# Substitutions in a minibinder against ribosomal protein uS3

The target is the KH type-2 domain of small ribosomal subunit protein uS3 from Helicobacter hepaticus.

Target sequence: IRKFLKREMYYAGVSEFIIERAANKIRVTVVASRPGLIIGKKGVDIDKHKEALKKILHKEVFINIKEAK

Starting binder sequence: SIEEVIRLGRDAARAFRRIFDGSDDDENYSDRPDDDLDRAAAAFQAVDRLPEPVEINLPIPEAGVLVTAVKRNGEATVRLRPLPN

All structures and binding effects here are computed, not measured.

## Ala40Arg

I can only afford candidates that improve binding. Does Ala40Arg qualify?

Result: It doesn't; predicted binding goes down. Neither the starting design nor this helix 2 variant is placed reliably on the target, so contacts cannot explain the decline.

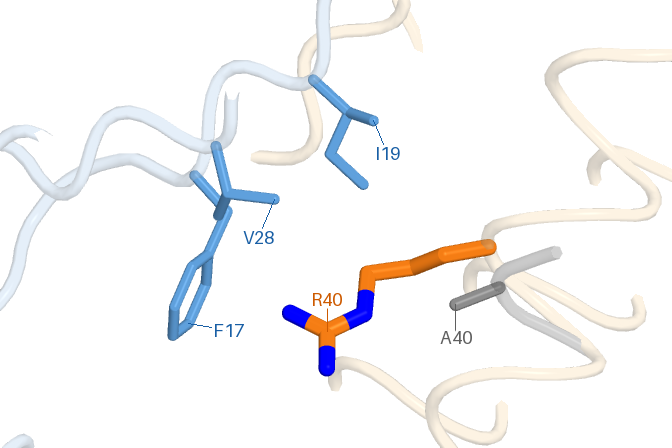
Ala40Arg near target Phe17, Ile19 and Val28, with the old side chain gray, the new one orange and target residues blue. Throughout, dashed lines are the polar contacts of just the one model drawn; a bond that most other predictions lack is treated as absent in the text.

## Asp36Leu

Does Asp36Leu help or hurt?

Result: It helps predicted binding greatly, giving the best design so far. The binder now takes a credible position, with Leu36 of helix 2 against target Phe17. That aromatic ring probably suits a hydrophobic neighbor much better than a carboxylate, which is costly to pull out of water.

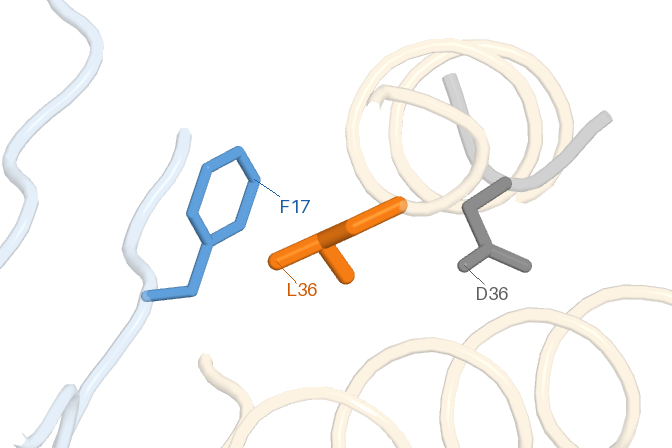
Asp36Leu beside target Phe17.

## Leu80Phe

True or false: would Leu80Phe cost the binder some binding?

Result: False; predicted binding is retained, but without a gain Leu80 stays. Either residue in binder strand 3 forms a backbone hydrogen bond with target Phe17 and rests against it, so the ring seems to add little.

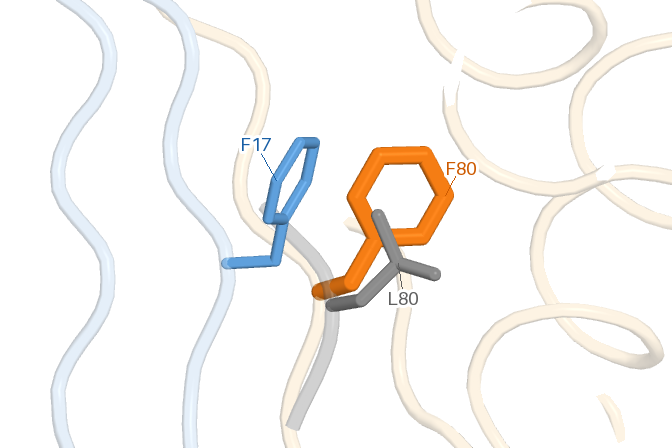
Leu80Phe beside target Phe17.

## Asp24Pro + Ser30Asp + Pro33Phe

Is Asp24Pro + Ser30Asp + Pro33Phe harmful or helpful to the complex?

Result: Helpful, by prediction, and all three carry forward. Binder loop residue 24 trades a salt bridge with target Lys6 for nonpolar contact with Ala12 and Leu37. In helix 2, Ser30 only grazes target Lys6, whereas Asp30 forms a salt bridge with target Lys48 and a hydrogen bond with His49. Phe33 reaches target Val30 and His49, where proline has no lasting contact. Any of these could contribute.

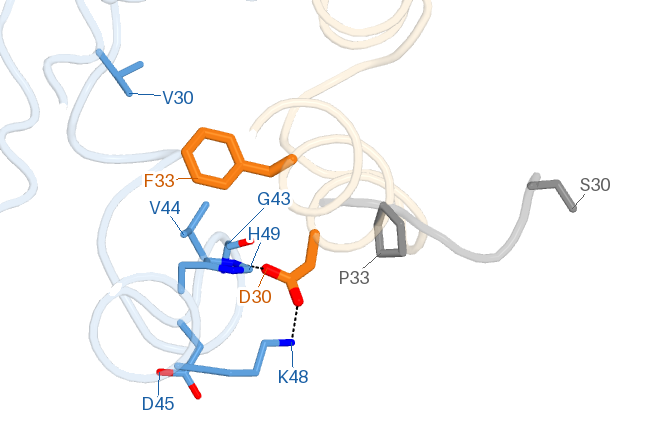
Ser30Asp + Pro33Phe near target Val30, Lys48 and His49.

## Phe44Leu + Arg79Lys

My budget covers only improvements. Does Phe44Leu + Arg79Lys qualify?

Result: It doesn't; predicted binding is flat, and neither is kept. In helix 2, the smaller Leu44 still touches target Ile19 and Glu20 but loses Arg21 and Ile26. In strand 3, Lys79 lacks arginine's salt bridge to target Glu16. New contacts elsewhere, including binder Leu37 with target Val28, may compensate.

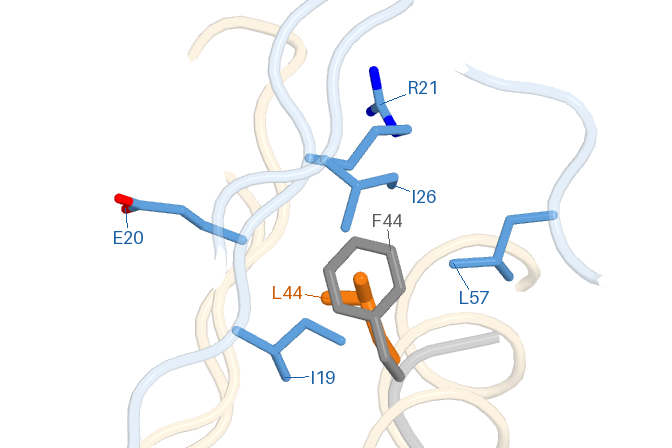
Phe44Leu near target Ile19, Glu20, Arg21 and Ile26.

## Glu75Asp + Arg79Tyr + Pro82Phe

Does Glu75Asp + Arg79Tyr + Pro82Phe help or hurt?

Result: It hurts modelled binding and is dropped. Along strand 3, Asp75 gains a salt bridge to target Arg21 and Phe82 meets target Val14, but uncharged Tyr79 loses the bridge to target Glu16. Binder Phe44 and Asp48 also stop resting against Arg21. The losses may outweigh the gains.

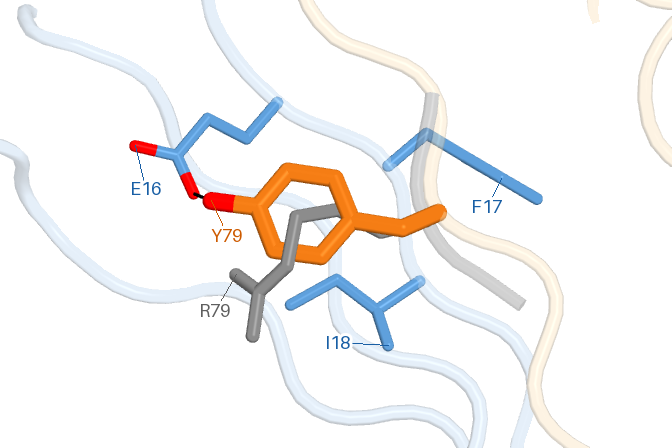
Arg79Tyr near target Glu16, Phe17 and Ile18.

## Ile19Val + Phe20Val

True or false: would Ile19Val + Phe20Val weaken binding?

Result: False; predicted binding rises sharply, making this the best design so far. Both helix 1 side chains shrink: Val19 only brushes target Val14, while Val20 keeps that partner but loses target Met9. Meanwhile, binder Ser23 hydrogen-bonds to the backbone of target Tyr10, and binder Asp25 lies against that tyrosine. Less bulk may let the adjoining loop settle closer.

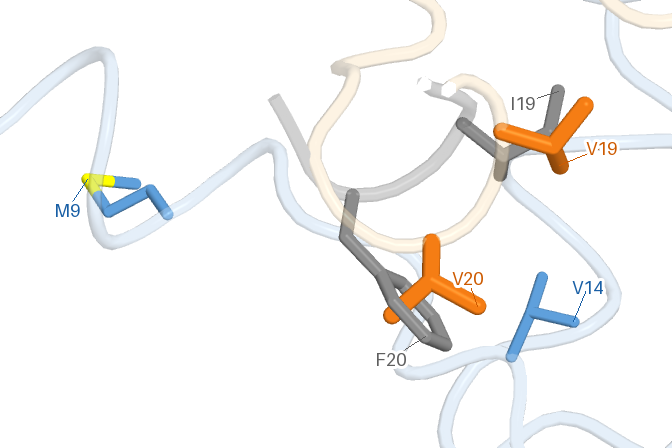
Ile19Val + Phe20Val near target Met9 and Val14.

## Asp30Tyr + Leu36Lys

Is Asp30Tyr + Leu36Lys harmful or helpful to the complex?

Result: Very harmful in the prediction, with no reliable placement left, so neither is kept. Tyr30 removes the charge that pairs with target Lys48, and Lys36 puts a charge where leucine meets target Phe17. Either could be responsible.

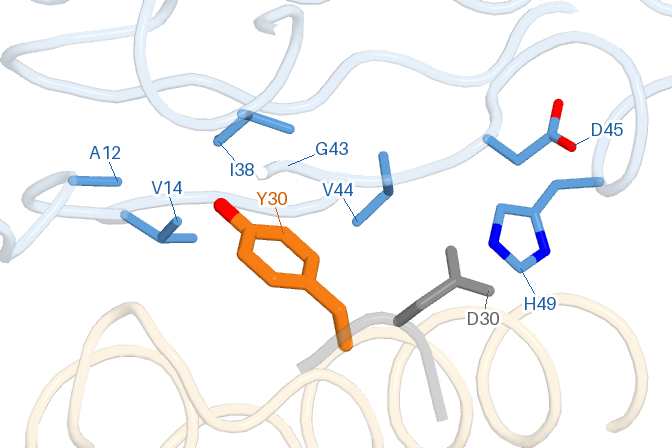
Asp30Tyr near target Val44, Asp45 and His49.

## Asp34Ser

If I can fund only stronger binders, does Asp34Ser qualify?

Result: It qualifies; computed binding goes up, giving the best design so far. This helix 2 position loses its hydrogen bond to target His49 and now hardly reaches it, while binder Arg81 gains contact with target Glu16. These changes do not clearly explain the improvement.

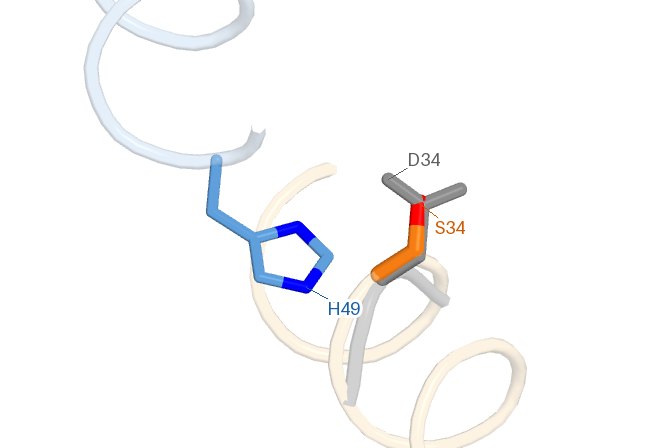
Asp34Ser beside target His49.

## Asp25Ser

Does Asp25Ser help or hurt?

Result: Neither, by prediction, so Asp25 stays. Both residues in this binder loop lean against target Tyr10, suggesting that the contact does not need a negative charge.

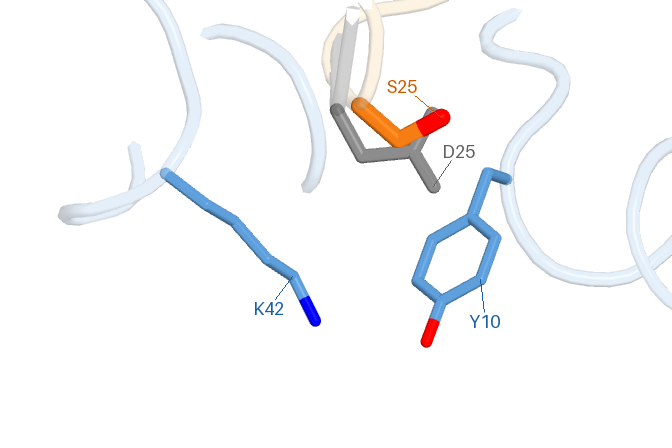
Asp25Ser near target Tyr10 and Lys42.

## Phe33His

True or false: would Phe33His cost some binding?

Result: False; modelled binding holds about level, and Phe33 stays. Histidine keeps contact with target Val44 and exchanges Val30 and His49 for Ile38. A more polar ring apparently fills this space about as well.

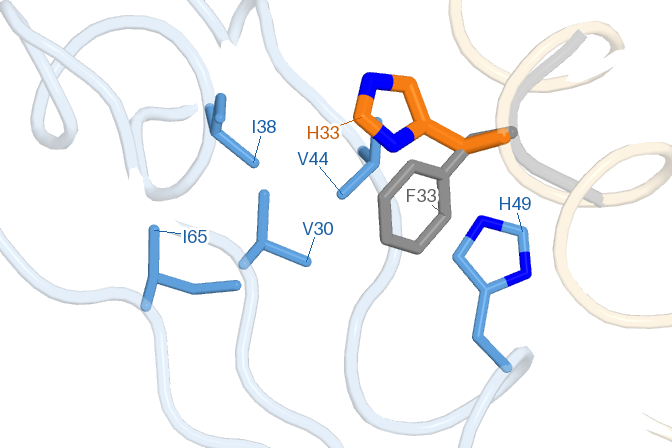
Phe33His near target Val30, Ile38, Val44 and His49.

## Asp25Ser + Ala40Gln + Ala76Phe

Is Asp25Ser + Ala40Gln + Ala76Phe harmful or helpful?

Result: Harmful to predicted binding, so it is set aside. Gln40 in helix 2 adds a hydrogen bond to the backbone of target Phe17, and Phe76 in strand 3 leans on target Arg21. However, binder Phe16 loses target Val14, and binder Gly74 loses its hydrogen bond to Arg21. Since Asp25Ser alone is neutral, crowding by the larger residues is a plausible cause.

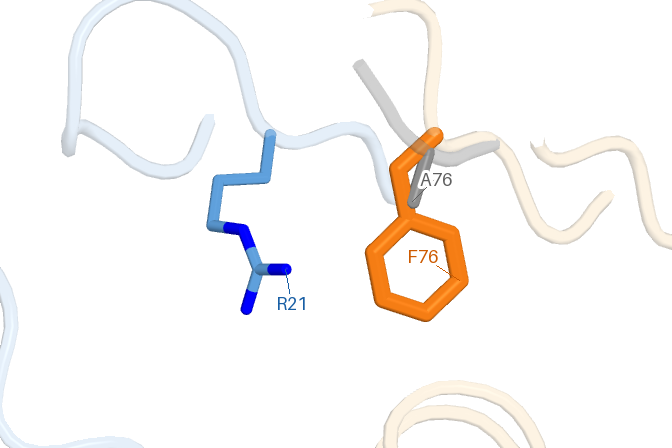
Ala76Phe beside target Arg21.

## Phe33Ser + Leu80Tyr

I have budget only for gains. Does Phe33Ser + Leu80Tyr qualify?

Result: It doesn't; predicted binding falls steeply. Ser33 loses target Val30 and Val44 and scarcely reaches His49, while Tyr80 preserves leucine's contacts with target Phe17. The missing ring at 33 is the likelier cause, though this pair cannot isolate it.

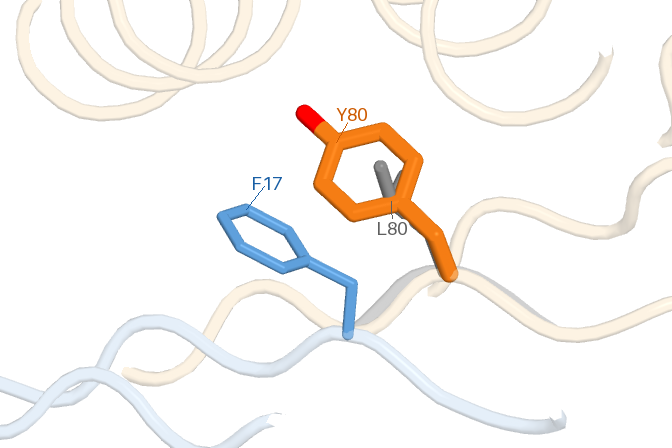
Leu80Tyr beside target Phe17.

## Phe33Ala

Does Phe33Ala help or hurt?

Result: It hurts computed binding badly, so Phe33 stays. Alanine cannot reach target Val30 or Val44, and binder Pro24 and Asp30 lose contacts too. This lone substitution suggests that the ring both fills space against the target and steadies its neighbors.

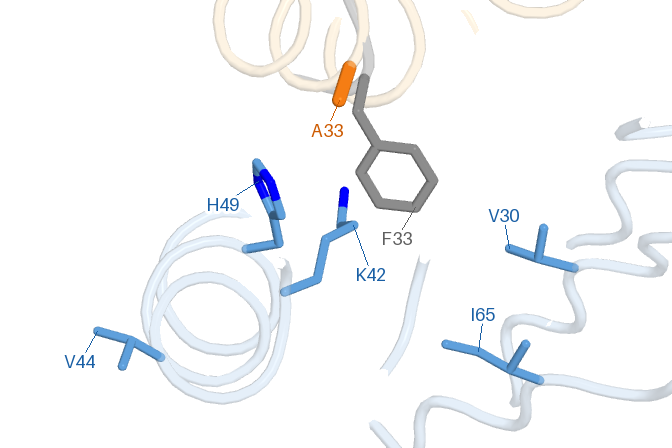
Phe33Ala near target Val30, Val44 and His49.

## Phe33Asp + Gln45Arg

True or false: would Phe33Asp + Gln45Arg weaken binding?

Result: True; much predicted binding is lost, and neither is kept. Asp33, short and charged, gives up the target's hydrophobic Val30 and Val44. Farther along helix 2, Arg45 still touches target Leu57 but lacks glutamine's hydrogen bond to the Ile56 backbone. Both may contribute.

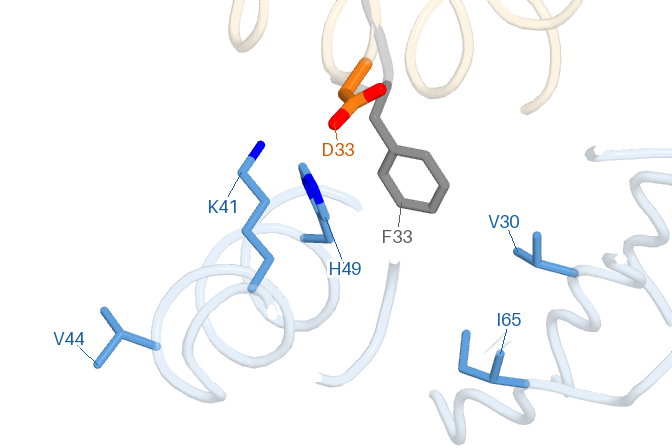
Phe33Asp near target Val30, Val44 and His49.

## Asp30Ser + Val78Ile + Leu80Phe

Is Asp30Ser + Val78Ile + Leu80Phe harmful or helpful?

Result: Harmful to modelled binding, and it is dropped. Ile78 and Phe80 maintain strand 3's contacts with target Ile19 and Phe17. Ser30, however, loses the salt bridge to target Lys48, the contact with Val44, and hydrogen bonds to His49 and the Asp45 backbone. Those losses probably matter most.

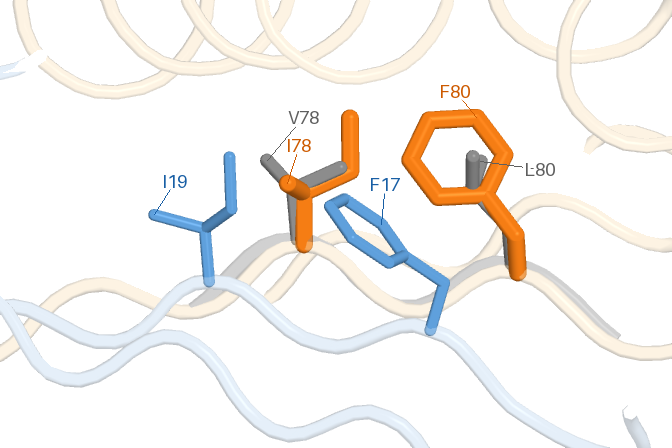
Val78Ile + Leu80Phe near target Phe17 and Ile19.

## Phe16Asn

With funds only for improved binding, does Phe16Asn qualify?

Result: It doesn't; binding is expected to drop. Phe16 in binder helix 1 covers target Val14, Glu16 and Phe17, whereas asparagine merely skims Phe17. Binder Arg81 also loses its salt bridge to target Glu16. A small amide seems a poor match for this largely nonpolar patch.

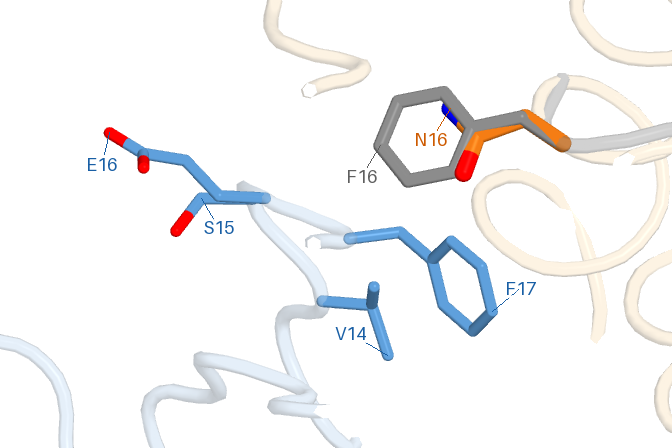
Phe16Asn near target Val14, Glu16 and Phe17.

## Asp30Ser + Leu80Phe

Does Asp30Ser + Leu80Phe help or hurt?

Result: It hurts predicted binding and is not kept. Ser30 again forfeits the polar network with target Asp45, Lys48 and His49, while Phe80 stays against target Phe17. Because Leu80Phe alone is neutral in an earlier design, the missing carboxylate is the likely cause.

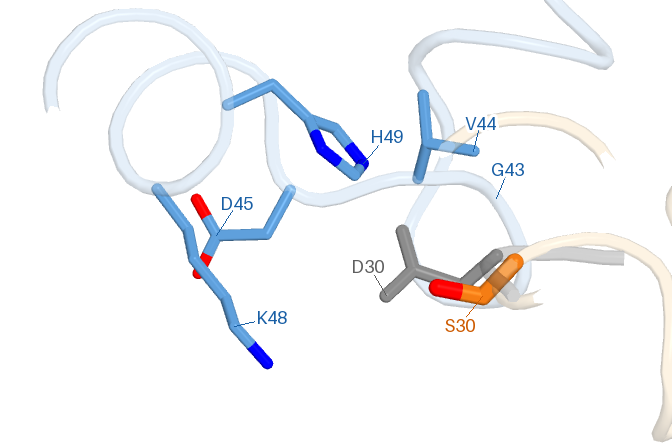
Asp30Ser near target Asp45, Lys48 and His49.

## Asp38Thr + Ala41Glu + Leu80Val

True or false: would Asp38Thr + Ala41Glu + Leu80Val cost some binding?

Result: True; predicted binding falls, and none is kept. In helix 2, Thr38 loses a faint contact with target Ile56, and Glu41 brings a charge against the target's hydrophobic Leu53 and Leu57. The shorter Val80 retains only its backbone hydrogen bond to target Phe17. A poorly solvated charge, looser packing or both could be responsible.

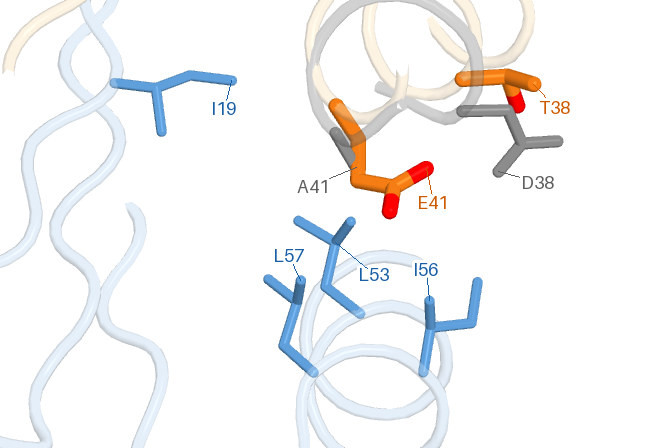
Asp38Thr + Ala41Glu near target Leu53, Ile56 and Leu57.

## What this target wants from a binder

The best design overall carries Ile19Val + Phe20Val + Asp24Pro + Ser30Asp + Pro33Phe + Asp34Ser + Asp36Leu and is predicted to bind far better than the start.

Final binder sequence: SIEEVIRLGRDAARAFRRVVDGSPDDENYDDRFSDLLDRAAAAFQAVDRLPEPVEINLPIPEAGVLVTAVKRNGEATVRLRPLPN

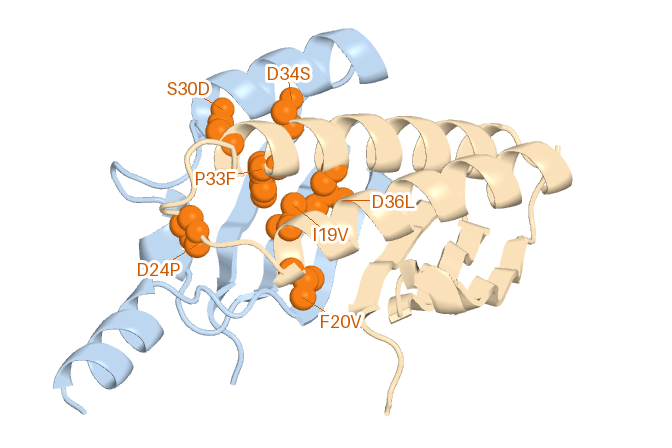
The final complex, with the target pale blue, the binder pale orange and side chains that differ from the start as orange spheres.

The predictions favor a binder that pairs a strand with the target and covers the adjoining hydrophobic surface. Binder Ala76, Val78 and Leu80 make backbone hydrogen bonds to target Arg21, Ile19 and Phe17, while binder Arg79 and Arg81 form salt bridges with target Glu16. Target Phe17 appears best served by nonpolar neighbors: binder Phe16, Leu36, Leu37, Ala40, and leucine or phenylalanine at 80.

In binder helix 2, the predictions favor a ring at 33, either phenylalanine or histidine, and aspartate at 30 facing target Lys48 and His49. They also prefer serine to aspartate at binder position 34, and the smaller valines as a pair at 19 and 20.

They disfavor small side chains at binder position 33, asparagine at 16 and charge at 36. More tentatively, they argue against bulk at 40 or 76 and charge at 41, where added contacts come with weaker predicted binding.